The target is an acetyltransferase (GNAT) family protein.

Target sequence: MFTVSTDPARLDVALIHQYLSQQSYWGLGMPLETLERALANSLCFGLYGPDGRQAAFARVVTDRATFAWLCDVFVLPEYQGRGLGKQLVETVMAHPDLLGVRRFMLATLDAHSLYRRFGFQDLPTPERFLEIKKQNPYGVPTGN

Starting nanobody, numbered sequentially along the chain: EVQLVESGGGLVQAGGSLRLSCVASGITIEDTVMAWYRQPPGNERDWVATIISTVTWIADSVKGRFTVSRDNAKNTLYLQMNSLEPEDTATYYCWDYLRNIWGQGTLVTVSS

Modelled complex:
Amino acid sequence: MFTVSTDPARLDVALIHQYLSQQSYWGLGMPLETLERALANSLCFGLYGPDGRQAAFARVVTDRATFAWLCDVFVLPEYQGRGLGKQLVETVMAHPDLLGVRRFMLATLDAHSLYRRFGFQDLPTPERFLEIKKQNPYGVPTGN
Amino acid sequence: EVQLVESGGGLVQAGGSLRLSCVASGITIEDTVMAWYRQPPGNERDWVATIISTVTWIADSVKGRFTVSRDNAKNTLYLQMNSLEPEDTATYYCWDYLRNIWGQGTLVTVSS
């Protein structure tokens, strides 16, 4: 029996930091201070097992009114294959503060089929979206 | 054609209970985000409850009194309303998130 909570006090920040900074392809080298600022300014979802240990995480950057960006979604490897990613995203999609946003976005390398179940689709007009993406923002060595 | 039809509203005394139903046709509601909203007389529509699969969220104003559920075999969404108060008087609507489709509503009147 796994439960999802948005209570910031329940987040295992060390666990989240270790995963994002050391294992994720998008967050390698992320400083702890950066994560802490992100957590304080986002709607965060932790997924917890019956022993109280955190098994999964998701973060939504949002004004809770017009826009939402789903990011930093992961299920720890030892908990994968149990439908927990689906449960986590279900909880995100059902959250009342996110129901009314005009645009709900995400980027994913390999989980398109999961998110399409909830109505996410390819951008119909991708040319309307622009980004500034900093190279190597956390200083990870690239001298191979 | 996608259609949502609410029923179960009526007049009830304060402290009473009602169960509202929302029968869906043209869609399967099992894996979709569905919600209940209510519109008190002369006021804007307020969020009441949301469900997807077995995950639910309930508005603070009715938490502990209202429960949302779904019967997949009947393709029907329910709102169980207990300990009703006069301020719960409203037209109740079910809503499909993905298609932005509303039912026509069912009126609940709670008398003092």

Every structure here is a computed model of target and binder, and every binding outcome is a prediction drawn from those models.

## Trial 1: Val33Pro and Trp57Tyr

Together, Val33Pro and Trp57Tyr were predicted to weaken binding greatly. In the starting nanobody, our first reference, Val33 in CDR1 rested on the target's Met93, while Trp57 in CDR2 covered its Thr91, His95 and Pro96. The mutant could not be placed reliably. Proline may have distorted the backbone, but neither mutation was tested alone, and both were dropped.

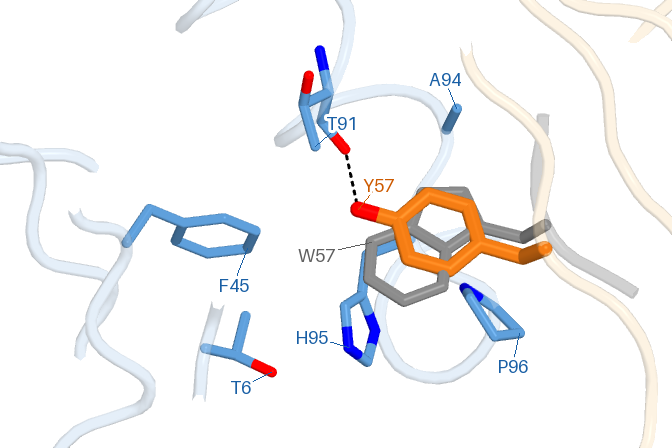
Trp57Tyr near target Thr91, Ala94, His95 and Pro96, with the old side chain gray, the new one orange and target residues blue. In every panel, a dashed line is a polar contact in that particular model; the text goes by what most predictions agree on, which may be fewer bonds.

## Trial 2: Ile52Ala and Tyr97Arg

With Ile52Ala and Tyr97Arg in place, the target was engaged far better than by the reference, according to the prediction. In CDR3, Tyr97 had leaned against the target's Met93 and Leu99. Arginine kept those contacts and added hydrogen bonds to the backbone of target Met93, Leu98 and Leu99. Its long chain and hydrogen-donating tip plausibly suit this spot, where a helix gives way to a loop.

In CDR2, the smaller Ala52 let go of target Phe118 but stayed against Glu90, which gained hydrogen bonds from the binder's Ser53. Either mutation could have driven the gain, and the pair became the new reference.

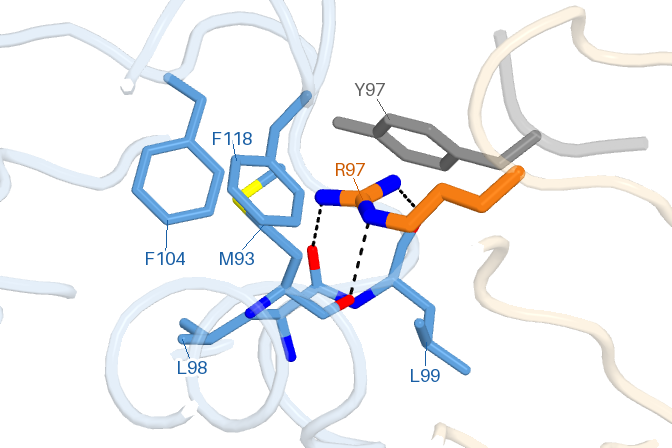
Tyr97Arg beside target Met93, Leu98 and Leu99.

## Trial 3: Val33Ala

Versus the reference, the Val33Ala variant was probably a much weaker binder. Valine had been nestled against the target's Met93 and Ala94, and trimming it left no trustworthy model of the complex. This lone change suggests that valine's branched, nonpolar bulk filled space that alanine could not. Val33 stayed.

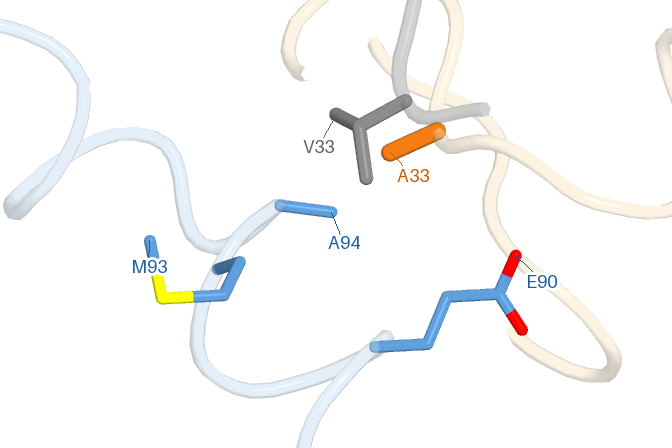
Val33Ala beside target Glu90, Met93 and Ala94.

## Trial 4: Trp95Leu and Arg97Leu

Trp95Leu with Arg97Leu sharply weakened predicted binding. The binder's Trp95 had touched target Leu99, whereas leucine there found no lasting partner. Leu97 still reached Leu99, but lost target Met93 and, having no polar tip, the hydrogen bonds. Binder Val33 also left Met93, and Ser53 lost its backbone bond to target Glu90. With losses at both mutated sites, the blame could not be divided, and neither change was kept.

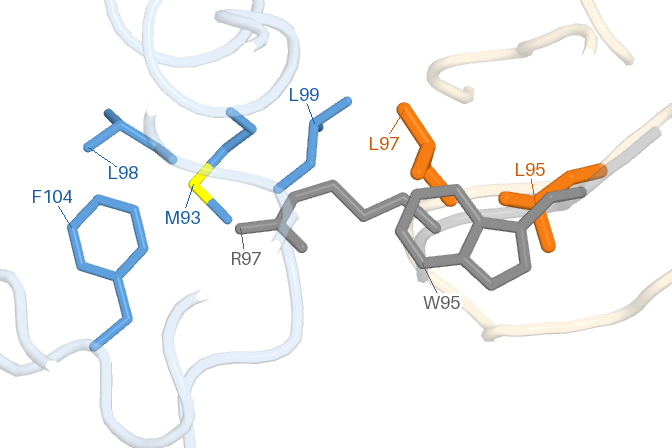
Arg97Leu and Trp95Leu near target Met93, Leu98, Leu99 and Phe104.

## Trial 5: Thr32Asn and Val55Leu

With Thr32Asn and Val55Leu, the target was expected to be engaged far worse than by the reference. Thr32 in CDR1 had only grazed the target's Glu90, and Val55 in CDR2 had sat against its Thr91. The variant had no dependable docking arrangement, so there were no new contacts to explain the drop. The reference stood.

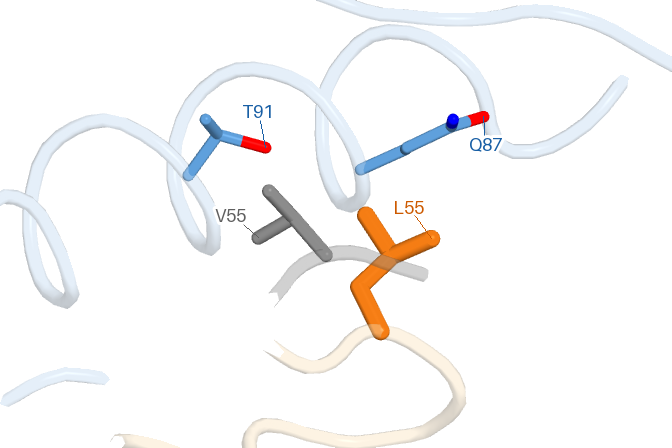
Val55Leu beside target Gln87 and Thr91.

## Trial 6: Thr32Lys and Trp57Tyr

The variant carrying Thr32Lys and Trp57Tyr was probably a weaker binder than the reference. Lysine made no stable contact, although the threonine it replaced had brushed the target's acidic Glu90. Tyr57 lay on target Ala94, His95 and Pro96, just as tryptophan had. These small differences did not clearly account for the decline, and both mutations were set aside.

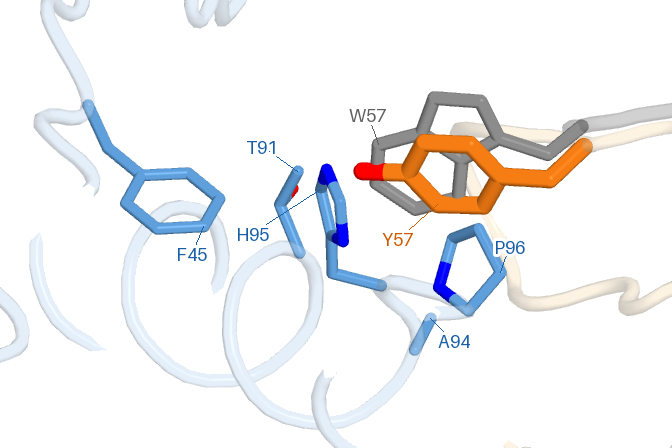
Trp57Tyr against target Ala94, His95 and Pro96.

## Trial 7: Arg97Ile and Leu98Tyr

In the models, Arg97Ile and Leu98Tyr weakened binding by a wide margin. The binder's Leu98, in CDR3, had touched target Phe118, and tyrosine extended that contact to Met93. Ile97, however, held only target Leu99, with no hydrogen bonds, and binder Val33 slipped off Met93. The echo of trial 4 suggests that a short aliphatic side chain serves position 97 poorly, although neither trial isolated it. Both changes were discarded.

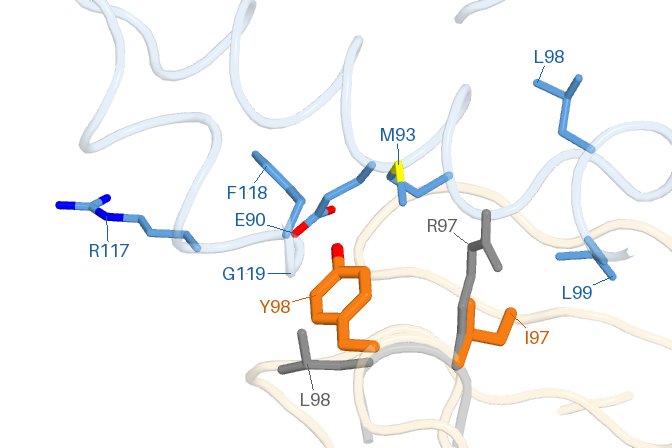
Arg97Ile and Leu98Tyr near target Met93, Leu98, Leu99 and Phe118.

## Trial 8: Thr54Asp and Arg97Tyr

With Thr54Asp and Arg97Tyr in place, modeled engagement of the target was much poorer than the reference's. Thr54 in CDR2 had hydrogen-bonded to target Gln87, and Arg97 to the target's backbone. No convincing complex emerged for the mutant. Aspartate may have been unwelcome near the target's negatively charged Glu90, but the loss of arginine confounded that reading. Neither was adopted.

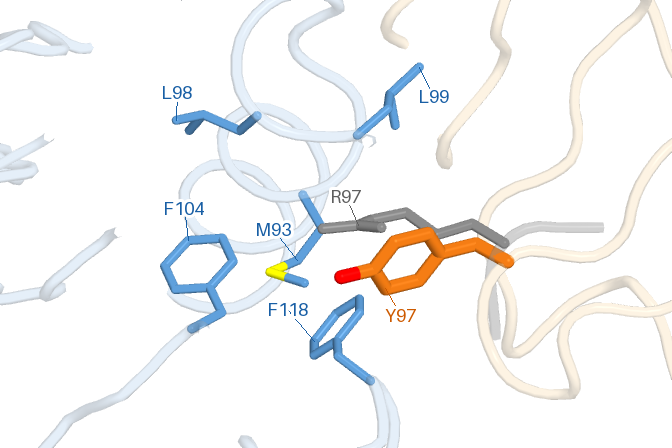
Arg97Tyr near target Met93, Leu98 and Leu99.

## Trial 9: Ser53Arg and Trp57Thr

Against the reference, the Ser53Arg and Trp57Thr variant was likely a far weaker binder. Ser53 had bonded to target Glu90 through both backbone and side chain. Arginine kept only the backbone bond despite its complementary charge, though binder Thr54 picked up a bond to Glu90. Thr57 merely skimmed target Ala94 and Pro96, and was perhaps too small to cover that surface. The reference was unchanged.

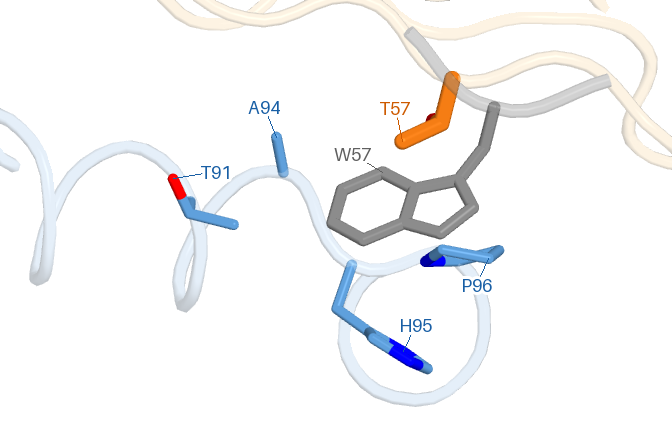
Trp57Thr near target Ala94, His95 and Pro96.

## Trial 10: Trp57Leu

Trp57Leu improved predicted binding. Tryptophan had spanned the target's Ala94, His95 and Pro96, while leucine settled on Ala94 alone. Around it, CDR2 changed its grip. The binder's Thr50 gained a hydrogen bond to the backbone of Ala94, Ser53 switched from target Glu90 to Lys86, and the Thr54 backbone bonded to Glu90, although binder Val33 loosened from Ala94.

A more compact nonpolar side chain may have let the loop seat better against the target's helix. This design became the reference.

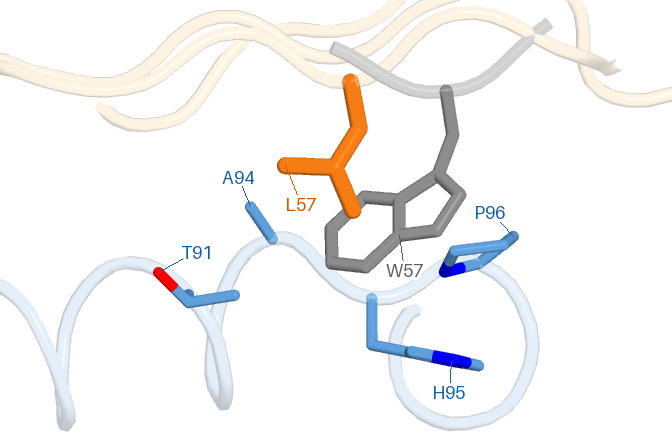
Trp57Leu beside target Thr91, Ala94, His95 and Pro96.

## Trial 11: Leu57Arg and Arg97Lys

With Leu57Arg and Arg97Lys, the target was predicted to be held far less well than by the reference. Leu57 had rested on target Ala94, while Arg97 bonded to the backbone of target Met93 and Leu98 and lay against Leu99 and Phe104. The mutant's placement was unreliable. A charge at 57 may clash with nonpolar surroundings, and lysine lacks arginine's broad, flat tip. Neither was retained.

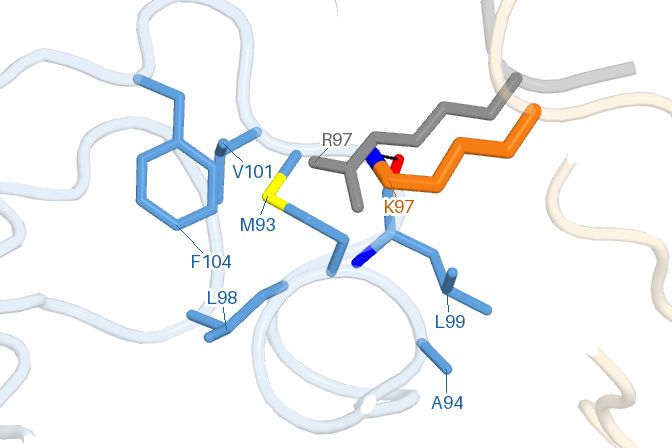
Arg97Lys near target Met93, Leu98, Leu99 and Phe104.

## Trial 12: Leu57Trp and Arg97Tyr

The variant with Leu57Trp and Arg97Tyr probably bound much more weakly than the reference. Both positions returned to their starting residues, giving up leucine's fit on target Ala94 and arginine's hydrogen bonds, and no credible complex resulted. This left Ile52Ala as the only change from the start, suggesting that it was not enough by itself. Both reversions were rejected.

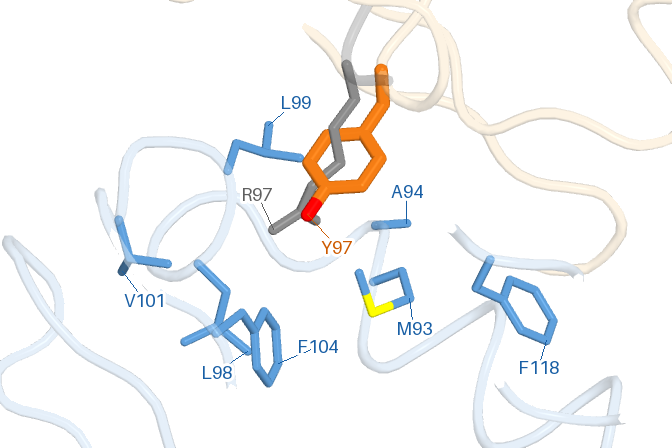
Arg97Tyr among target Met93, Leu98, Leu99 and Phe104.

## Trial 13: Leu57Tyr and Arg97Tyr

Leu57Tyr plus Arg97Tyr greatly weakened computed binding. Tyr57 reached beyond target Ala94 to His95 and Pro96 and bonded to the backbone of Thr91. Tyr97 touched target Met93 and Leu99 but made no hydrogen bonds. Despite some gains nearby, binder Thr50 lost its bond to Ala94 and Ser53 its bond to target Lys86. The wider coverage apparently did not repay these losses, and the reference held.

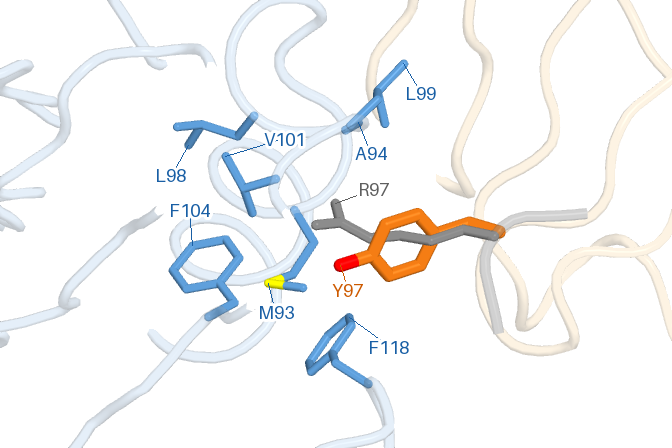
Arg97Tyr against target Met93 and Leu99, with Leu98 and Phe104 nearby.

## Trial 14: Val33Trp and Thr54Glu

With Val33Trp and Thr54Glu in place, predicted engagement fell far below that of the reference. Val33 had lightly touched the target's Met93, Ala94, Leu99 and Phe118, and Thr54 had bonded to its Glu90 through backbone and side chain. The variant could not be docked with confidence. Tryptophan may have overfilled its space, or glutamate may have repelled Glu90. Both were dropped.

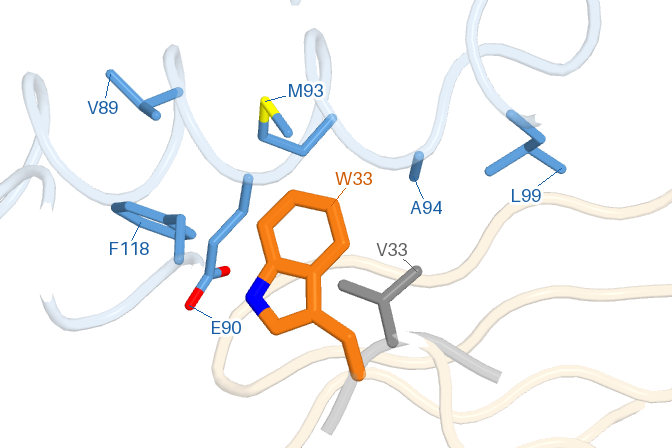
Val33Trp near target Met93, Ala94, Leu99 and Phe118.

## Trial 15: Leu57Trp and Arg97Lys

Versus the reference, the Leu57Trp and Arg97Lys variant was probably far weaker at binding. It gave no reliable complex, so the fate of the old contacts with target Met93, Ala94 and Leu98 was unclear. It differed from the well-docked trial 2 design only by lysine at 97, which suggests that positive charge alone could not stand in for arginine. Leu57 and Arg97 remained.

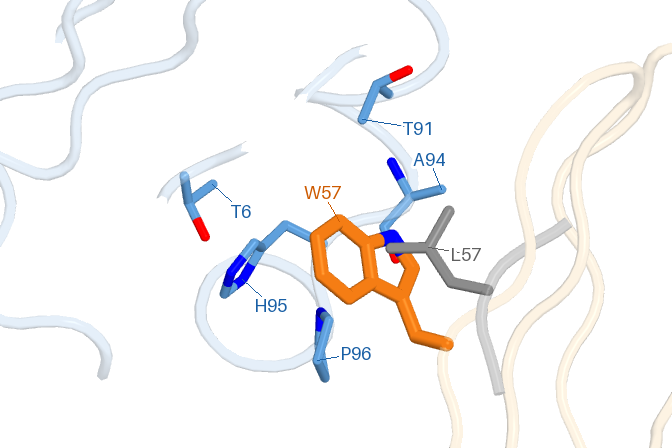
Leu57Trp near target Thr91, Ala94, His95 and Pro96.

## Trial 16: Thr50Ser and Ser53Asn

Thr50Ser and Ser53Asn, both in CDR2, were predicted to improve binding. Serine kept threonine's hydroxyl, along with its contact and hydrogen bond to target Ala94. Asn53 gave up the bond to target Lys86 and only brushed Lys86 and Glu90, while binder Val33 regained Ala94. Shedding a methyl at 50 might have allowed a closer fit, but the contacts offered no clear explanation. Both mutations entered the new reference.

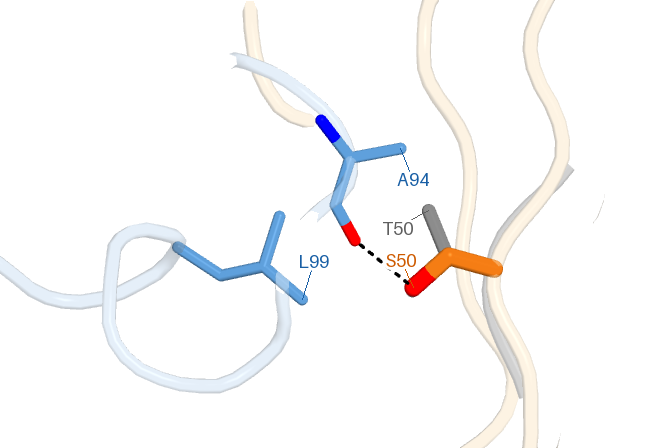
Thr50Ser beside target Ala94 and Leu99.

## Trial 17: Thr56Ile and Arg97Tyr

With Thr56Ile and Arg97Tyr, the modeled target was engaged about as well as by the reference. Position 56 in CDR2 made no lasting contact before or after. Tyr97 kept target Met93 and Leu99 but lost Phe104 and the hydrogen bonds. Binder Asn53 gained a bond to target Glu90 as Thr54 lost its backbone bond there, and binder Val33 left Ala94. Arginine thus seemed replaceable in this setting, perhaps because CDR2 compensated. With no gain, the reference stayed.

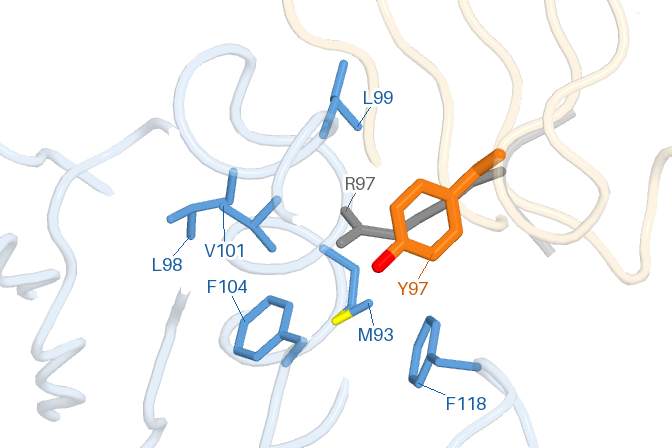
Arg97Tyr beside target Met93, Leu98, Leu99 and Phe104.

## Trial 18: Leu57His

The Leu57His variant was likely a weaker binder than the reference. Leucine had been lying against the target's Thr91, Ala94 and His95. Histidine bonded to the backbone of Thr91 and touched Ala94, His95 and Pro96. But binder Thr54 lost its hydrogen bonds to target Glu90, even as Asn53 gained one. The ring may have shifted CDR2 away from its better seating, and leucine was kept.

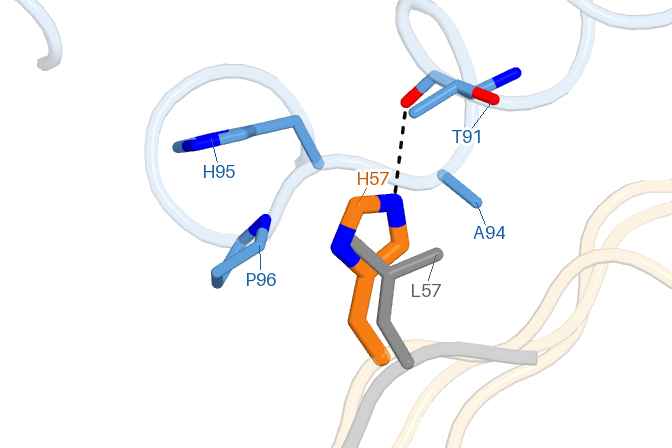
Leu57His beside target Thr91, Ala94, His95 and Pro96.

## What this target wants

The best design overall came from trial 16 and carried Thr50Ser, Ile52Ala, Ser53Asn, Trp57Leu and Tyr97Arg. Its interface was modeled with confidence, and it was predicted to bind far better than the start.

Final sequence: EVQLVESGGGLVQAGGSLRLSCVASGITIEDTVMAWYRQPPGNERDWVASIANTVTLIADSVKGRFTVSRDNAKNTLYLQMNSLEPEDTATYYCWDRLRNIWGQGTLVTVSS

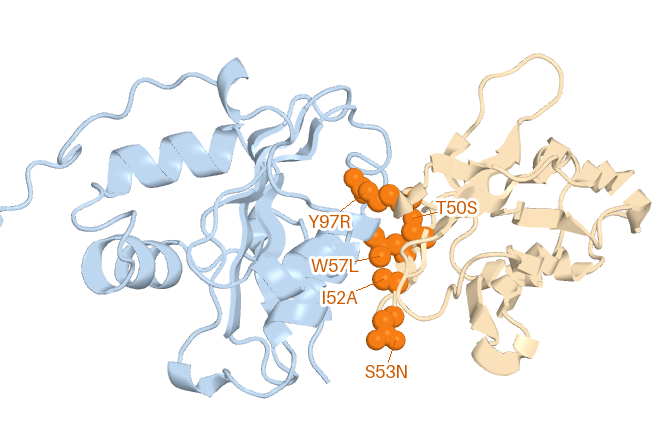
The final complex, with the target pale blue, the binder pale orange and side chains that differ from the start as orange spheres.

The predictions favor a binder that follows the target's helix from Glu90 to Ala94 and the loop after it. Along the helix, they favor valine at binder position 33 and leucine at 57, the clearest lessons because both were tested by single mutations. Small hydroxyl side chains supply hydrogen bonds, from binder Ser50 to the target's Ala94 backbone and from Thr54 to its Glu90, while the binder's compact Ala52 and Val55 sit against that same helix.

At the target's loop, binder Trp47 in the framework covers Pro96 and Trp95 covers Leu99. Arginine is the preferred residue at binder position 97, pairing nonpolar contact with bonds to the backbone of target Met93 and Leu98, though tyrosine kept pace in one setting.

The predictions disfavor shrinking Val33 or placing tryptophan or histidine at 57, even though those rings reach more of the target. On weaker evidence from paired mutations, they also argue against proline or tryptophan at 33, acidic residues at 54, tyrosine, threonine or arginine at 57, and leucine, isoleucine or lysine at 97.